A binder for this site has to cover hydrophobic side chains spread over helices, strands and loops, while also satisfying the polar backbone of an exposed strand edge. The target was a PhnB-like domain-containing protein from the Mycobacterium ulcerans group. All structures and binding effects here were computed, not measured, and may be mistaken.

Target sequence: MISGTFVLDGVRFIGINGGPQFSFTEAVSFAVNCKDQDEVDYYWDRLTQGGEQSQCGWCKDRFGLSWQIVPDRLYELLSDPDPARAAAATTAMLGMRKIVVAELEEAVNAAGELTR

Starting minibinder, 94 residues: GKSIEEAIEEMIEMISKRTGEKKDLRVHVLFKPGNPIEELIELAKRLARRGLEIIAIFEGLSEEEIKKILEKLGLPELKVAEEESPEVKLFFAR

Predicted complex (target, then binder):
């Protein structure tokens, strides 16, 4: 699997012609970086109104567009240099719908205690 | 009714209201056999010009096919992210 990241100077975006819903929701999605749980809760509630909730921070809005609502802390925990702590964060996230930072912290802290 | 761009703008504006500034948004675009590659290239370019960070994910494509897509995206500095990056891991979390 190969992926790439790029950024361009901002210019007006023009929507694509509508194709089958599955093509866009499978091929295009969005991620929102949130500074804390209040932002996660705010965007999760608004984006899922008239849409649907899914796993691991994923949801669909009322237009069928896929979004992932991600607290900055999750990136930090998934990148923990201690493999046991990073694995605990991953396992906890896989059991969630909306991401809950406190639950991530609890799982990671418990893993750190086991390695004492 | 509403075009896809108008729907995206509406959701971006709703998201931005909490901070009073445009939020950092990343757009994942999956390039694989069976996906509408040319339409996705044009969409990615339009969203990138709006200032969104684009994460291009390539699956099941040859190096030559990927090179052609990168050329059409017109990016002077595109780096292939490793599979281990948090962005890729989160994209595949289900």
């Amino acid at each position: 699997m190969i992926s790439g990241t790029f950024v361009l100077d901002g210019v007006r975006f023009i929507g694509i012609n509508g194709g089958p819903q599955f093509s866009f929701t499978e091929a295009v999605s969005f991620a929102v970086n949130c500074k804390d749980q209040d932002e996660v809760d705010y965007y999760w509630d608004r984006l899922t109104q008239g849409g649907e909730q899914s796993q691991c921070g994923w949801c669909k809005d009322r237009f069928g567009l896929s979004w992932q609502i991600v607290p900055d802390r999750l990136y930090e925990l998934l990148s923990d240099p201690d493999p046991a702590r990073a694995a605990a964060a991953t396992t906890a996230m896989l059991g969630m719908r909306k991401i809950v930072v406190a639950e991530l912290e609890e799982a990671v802290n418990a893993a750190g205690e086991l390695t004492r | 009714g509403k075009s896809i761009e108008e729907a995206i703008e509406e959701m971006i504006e709703m998201i931005s209201k909490r901070t009073g500034e445009k939020k950092d948004l990343r757009v994942h675009v999956l390039f694989k056999p069976g996906n509408p590659i040319e339409e996705l290239i044009e969409l990615a370019k339009r969203l990138a010009r709006r200032g969104l960070e684009i994460i291009a994910i390539f699956e099941g494509l040859s190096e030559e096919e990927i090179k052609k897509i990168l050329e059409k995206l017109g990016l002077p500095e595109l780096k292939v992210a490793e599979e281990e990056s948090p962005e890729v891991k989160l994209f595949f979390a289900r």

In the starting model, the binder's first strand paired with a target strand, its first helix lay across a largely aromatic surface, and its C-terminal end reached target Trp58 and Tyr75. Each candidate made two substitutions in the running best, initially this starting design.

## Candidate 1: The second helix

In the presence of Leu40Phe and Arg50Tyr, predicted binding appeared diminished. Binder Phe40 touched target Ala27 just as leucine had, and position 50 made no lasting contact in either form. The binder moved, however, and its Leu43 left target Val28, perhaps because the larger ring needed more room.

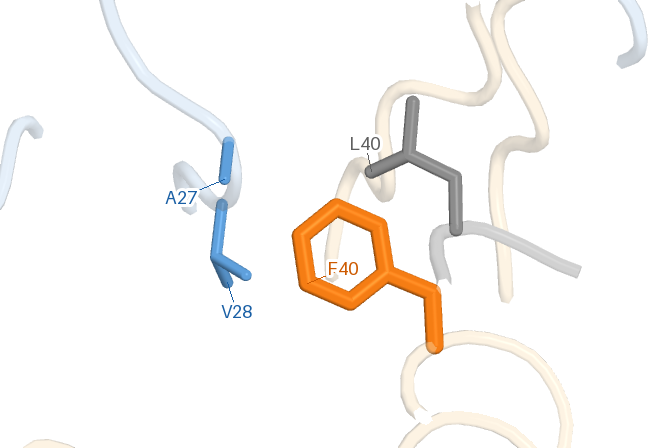
Leu40Phe near target Ala27 and Val28, with the old side chain in gray, the new one in orange and target residues in blue. Only one of the repeated predictions is pictured each time, with dashes for its possible hydrogen bonds; the discussion ignores those that don't recur across predictions.

## Candidate 2: Two leucines

With Leu47Ile and Leu90Phe, the modelled interaction was undermined. Binder position 47 stayed off the interface. Leu90, in the fourth helix, had nestled among target Val70, Leu74, Tyr75, Leu78 and Met93, with a backbone hydrogen bond to Gln68. Phenylalanine kept none of this and the binder repositioned, suggesting that the pocket could not readily take a broad, rigid ring.

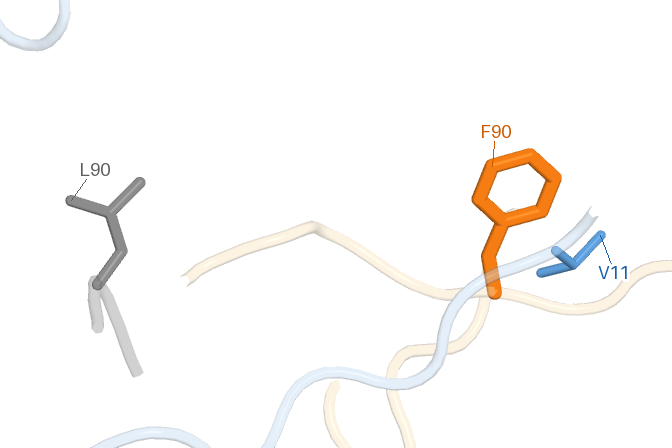
Leu90Phe with target Val11, the old binder superimposed on the new pose.

## Candidate 3: Two aromatic rings

Compared with the running best, the Lys45Trp and Leu52Phe variant was predicted to bind more weakly. Binder Lys45, in the second helix, had only grazed target Leu8, and neither Trp45 nor the loop residue Phe52 found a stable partner. The binder settled differently, and its Leu90 lost target Gln68 and Leu74. The local contacts did not explain that movement.

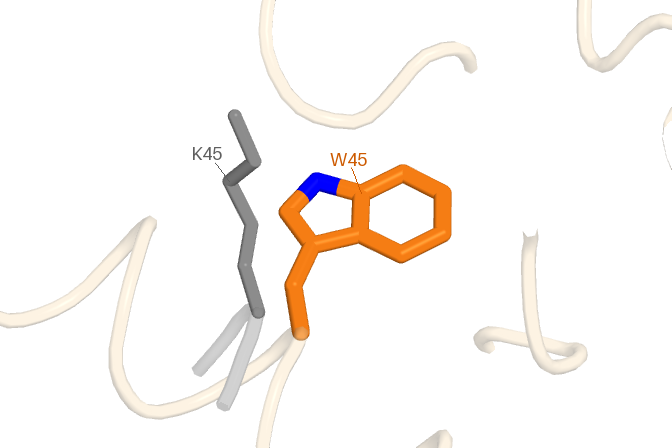
Lys45Trp, with the old binder superimposed on the new pose and no target residue near enough to draw.

## Candidate 4: The third helix and following loop

When Leu73Ala and Leu75Thr were made, predicted binding went up. Both binder leucines had touched target Phe6, and Leu75 also Leu8, whereas their smaller replacements held neither. The binder shifted, bringing its Pro36 against target Phe24 and breaking hydrogen bonds from its Arg26 to target Asn33 and Tyr75. These contacts hardly explain a gain, though shedding bulk may have allowed a better overall fit. This candidate became the running best.

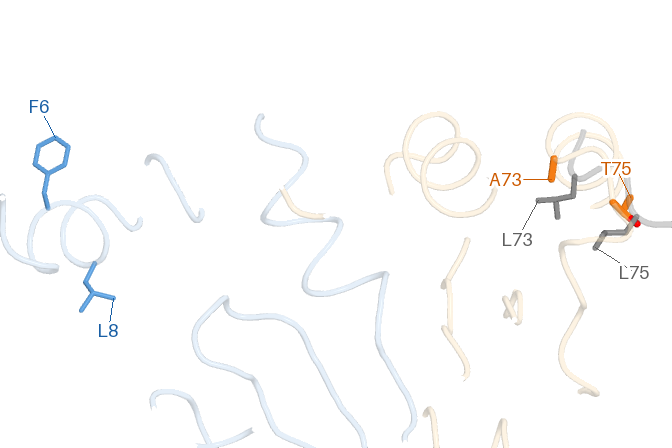
Leu75Thr and Leu73Ala with target Phe6 and Leu8.

## Candidate 5: Charges near the C-terminus

Lys89Gln with Arg94Tyr weakened the computed affinity. Binder Lys89 had hydrogen-bonded to target Thr90, while the shorter glutamine merely brushed target Leu78. At the binder's tip, Tyr94 made firmer contact with target Gln55 than arginine had, and binder Arg26 recovered its hydrogen bonds. These gains apparently did not repay what was lost.

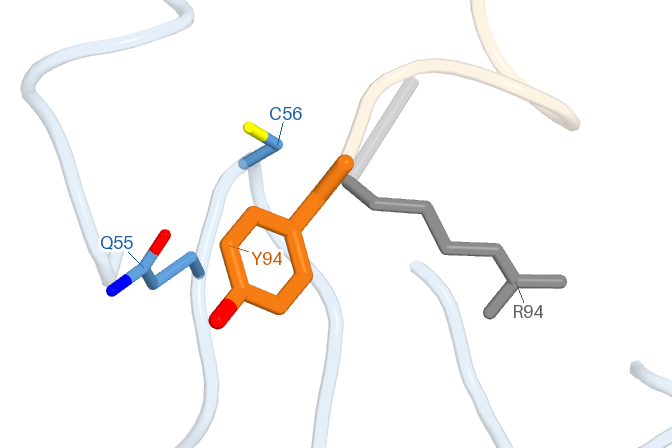
Arg94Tyr with target Gln55 and Cys56.

## Candidate 6: Two asparagines

In the presence of Ile15Asn and His28Asn, binding appeared diminished in the model. Ile15, in the binder's first helix, had rested against target Tyr43, Leu47 and Trp67. Asparagine offered only a hydrogen bond to Tyr43, probably a poor exchange in such nonpolar surroundings. On the binder's strand, Asn28 kept the backbone pairing with target Ser29 and added a side-chain hydrogen bond to it.

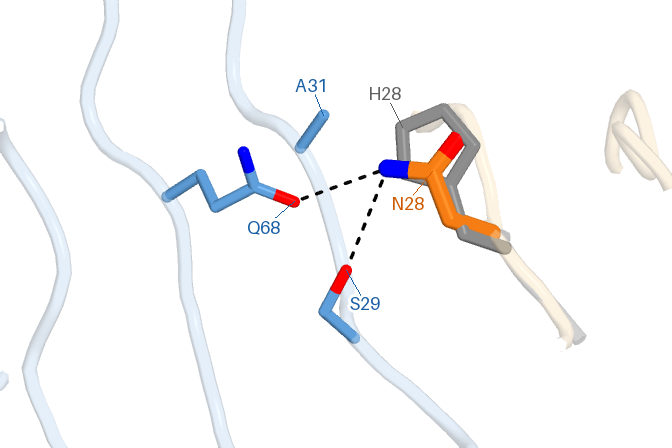
His28Asn with target Ser29, Ala31 and Gln68.

## Candidate 7: Along the first helix

Owing to Met11Gln and Arg18Ile, the predicted interaction was reinforced. Binder Gln11 preserved methionine's contacts with target Asp61, Phe63 and Trp67, reached Leu65, and hydrogen-bonded to Asp61. Glutamine has a similar reach but a polar tip, which plausibly suits an acid among hydrophobic neighbours.

Binder Arg18 had lain against target Glu39, Tyr42 and Tyr43. Isoleucine instead met Tyr42 and Arg46, while binder Thr19 took up contact with target Tyr43. Both substitutions entered the running best, their separate contributions unknown.

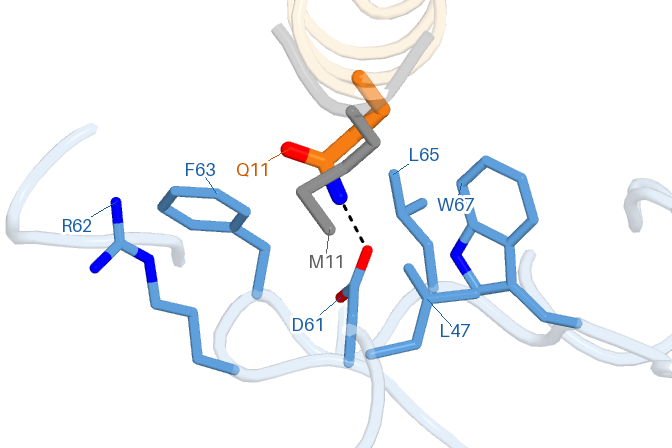
Met11Gln with target Leu47, Asp61, Arg62, Phe63, Leu65 and Trp67.

## Candidate 8: Positions 18 and 28

Against the running best, the Ile18Arg and His28Phe variant was expected to bind less tightly. The restored arginine exchanged target Arg46 for Tyr43, which binder Thr19 no longer touched. Binder Phe28 stayed paired with target Ser29 and added contact with Ala31. The result fitted a preference for isoleucine at position 18, although the new ring could also have been responsible.

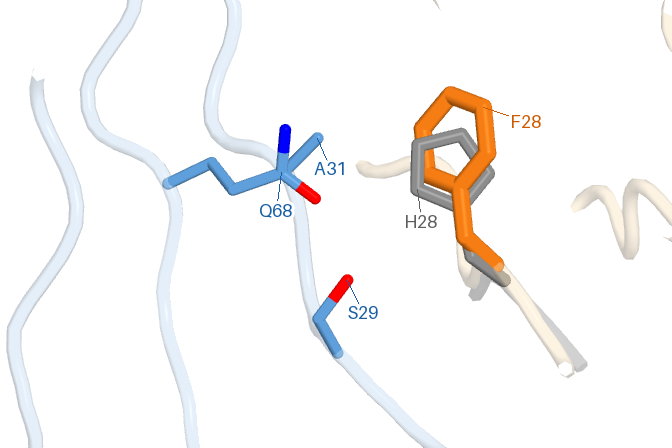
His28Phe with target Ser29, Ala31 and Gln68.

## Candidate 9: Positions 28 and 90

When His28Phe and Leu90Ile were introduced, predicted binding went down sharply. The binder reoriented, with its Phe28 against target Phe6, Phe30 and Ala31. Its Ile90 lost the pocket that leucine had filled, along with the hydrogen bond to target Gln68. Isoleucine is leucine's size but branches closer to the backbone, so this pocket may select for shape as well as hydrophobicity.

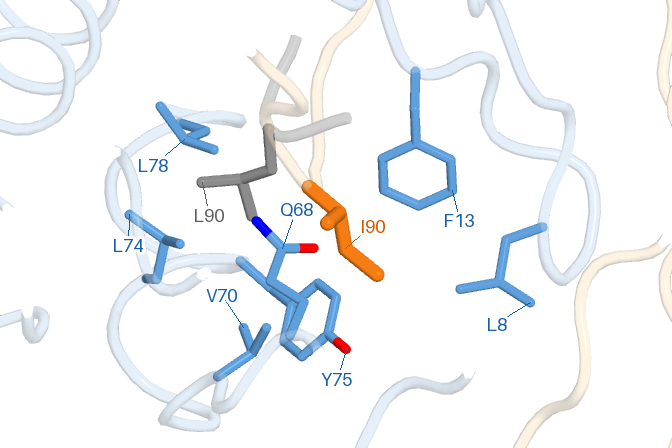
Leu90Ile with target Leu8, Phe13, Gln68, Val70, Leu74, Tyr75 and Leu78.

## Candidate 10: Positions 28 and 35

His28Phe with Asn35Tyr lowered the predicted affinity. Binder Phe28 again reached target Ala31, and the loop residue Tyr35 kept asparagine's contact with target Phe22 while adding Ala27. Elsewhere, binder Ile4 lost target Phe13. The contacts offered no clear explanation, but Phe28 had now accompanied a decline with three different partners.

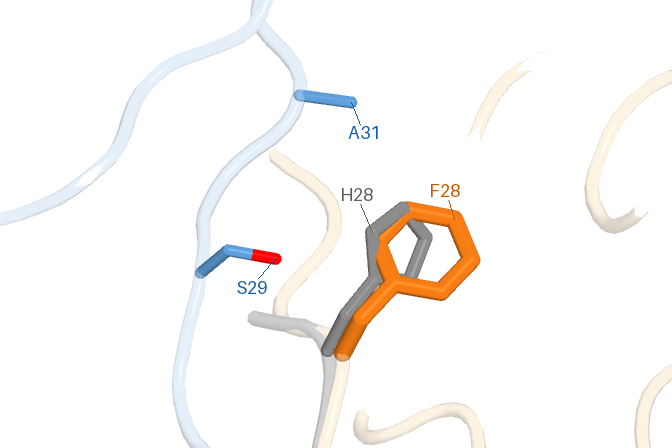
His28Phe with target Ser29 and Ala31.

## Candidate 11: The first helix and following loop

In the presence of Met14Ile and Lys23Val, modelled binding appeared reduced. Binder position 14 gave up only a glancing contact with target Leu47. Binder Lys23 had laid its chain against target Val32 and Tyr43 and formed a salt bridge with Glu39, whereas valine retained just Val32. Binder Glu21 now sat near target Glu39, so repulsion may have replaced attraction.

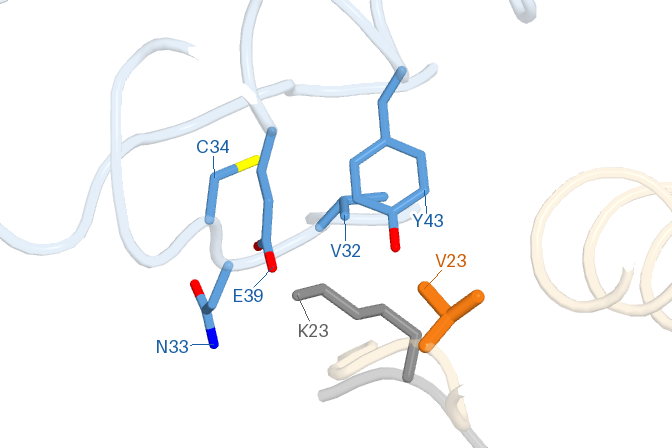
Lys23Val with target Val32, Asn33, Cys34, Glu39 and Tyr43.

## Candidate 12: Two valines

With Ile15Val and Leu25Val, the computed interaction was undermined. Binder Val15 still touched target Tyr43 and Trp67 and gained a backbone hydrogen bond to Tyr43, but fell short of Leu47. On the binder's strand, Val25 kept leucine's contact with target Phe30. As with asparagine earlier, position 15 may have left its hydrophobic patch incompletely covered.

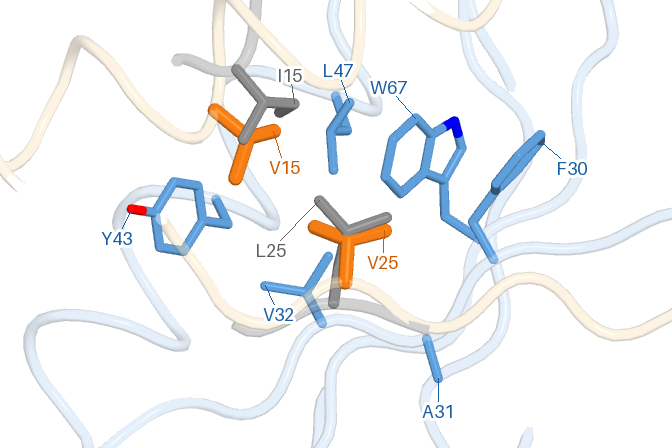
Ile15Val and Leu25Val with target Phe30, Ala31, Val32, Tyr43, Leu47 and Trp67.

## Candidate 13: The fourth helix

Relative to the running best, the Glu87Trp and Leu90Gly variant was predicted to bind far more weakly. Binder Trp87 only skimmed target Tyr75, as glutamate had. Gly90 kept just a trace of contact with target Met93, lost the bond to Gln68, and the binder moved. Glycine has no side chain to fill a pocket and tends to loosen helices, either of which could have contributed.

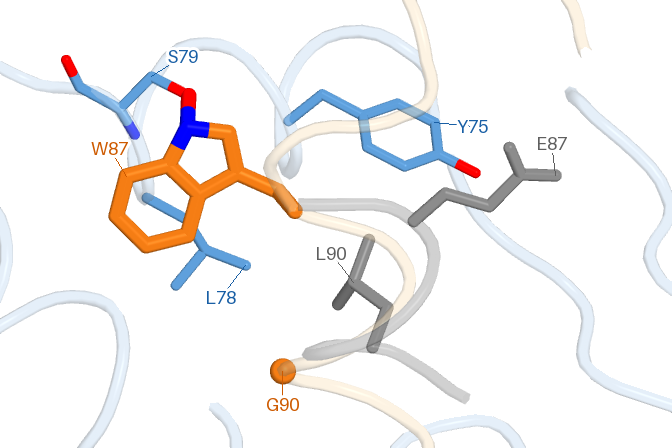
Leu90Gly and Glu87Trp with target Tyr75, Leu78 and Ser79, the old binder superimposed on the new pose.

## Candidate 14: The first strand and following loop

Once Leu30Met and Pro36Tyr were made, predicted binding fell steeply. Binder Met30 kept its backbone pairing with target Ala27 but lost leucine's close fit against it. Binder Pro36 had sat against target Gly18 and Phe22; tyrosine found no stable hold, and neighbouring binder Asn35 also left Phe22. Proline's constrained backbone may have shaped the loop for this surface.

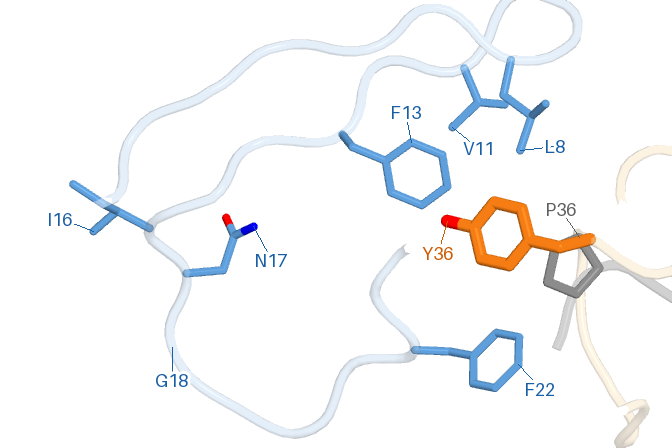
Pro36Tyr with target Leu8, Val11, Phe13, Ile16, Asn17, Gly18 and Phe22.

## Candidate 15: The first and fourth helices

Ile18Gly with Phe91Tyr greatly weakened the expected affinity. Binder Gly18 replaced isoleucine's hold on target Tyr42 and Arg46 with faint contact at Tyr42 and Tyr43. Binder Tyr91, despite adding only a hydroxyl, lost target Trp58. The binder shifted and its Leu90 lost the bond to target Gln68. With two separate patches disturbed, either substitution could have dominated.

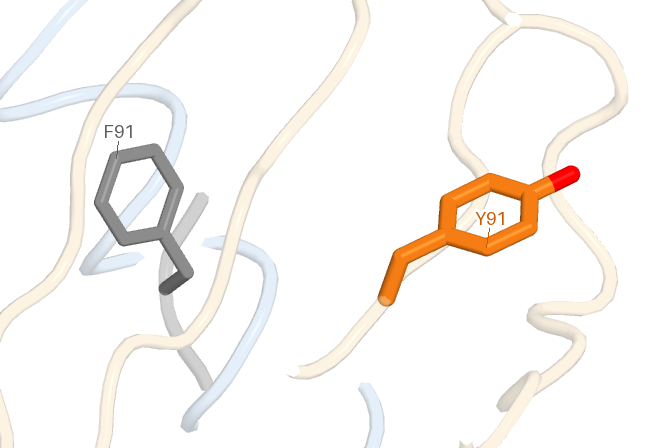
Phe91Tyr, with the old binder superimposed on the new pose and no target residue near enough to draw.

## Candidate 16: Two acidic residues

In the presence of Asp24His and Glu87Trp, predicted binding appeared diminished. The binder's loop residue His24 retained the backbone pairing with target Asn33, and Trp87 now leaned on target Tyr75. The backbone hydrogen bond to target Trp58 passed from binder Ala93 to Leu90, and binder Ile4 left target Phe13. These modest changes did not clearly account for the decline.

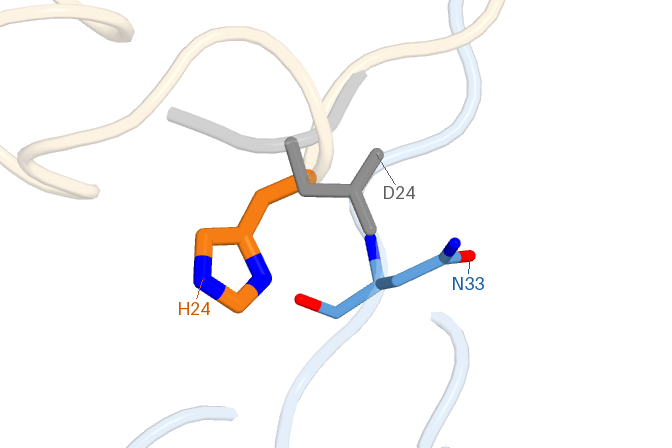
Asp24His with target Asn33.

## What the predictions favored

The overall best was candidate 7, carrying Met11Gln, Arg18Ile, Leu73Ala and Leu75Thr, and it was predicted to bind far better than the starting design.

Final sequence: GKSIEEAIEEQIEMISKITGEKKDLRVHVLFKPGNPIEELIELAKRLARRGLEIIAIFEGLSEEEIKKILEKAGTPELKVAEEESPEVKLFFAR

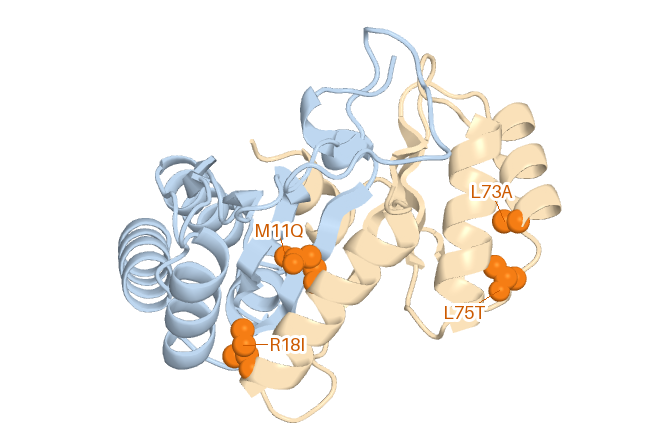
The final complex, with the target pale blue, the binder pale orange and side chains that differ from the start as orange spheres.

Because substitutions came in pairs, preferences at single positions remain inferences. Along the binder's first helix, the predictions favored a long, polar-tipped Gln11 beside target Asp61, and isoleucines at 15 and 18 against the target helix bearing Tyr42 and Tyr43. They favored a positive Lys23 opposite target Glu39 and a compact Pro36 against target Phe22, with binder positions 24, 26, 28 and 30 pairing through their backbones in between. Near the binder's C-terminus, they favored leucine at 90 for the pocket of target Leu74, Tyr75, Leu78 and Met93, and phenylalanine at 91 against target Trp58. Smaller side chains were preferred at binder positions 73 and 75.

The changes to avoid, by these predictions, were reshaping binder Leu90, shortening Ile15 or making it polar, removing the Lys23 charge, replacing Pro36, and putting glycine at helical contacts. Every candidate that introduced a new aromatic residue fared worse, even when the ring gained contacts, so the predictions favored side chains matched to the local shape and polarity over added bulk.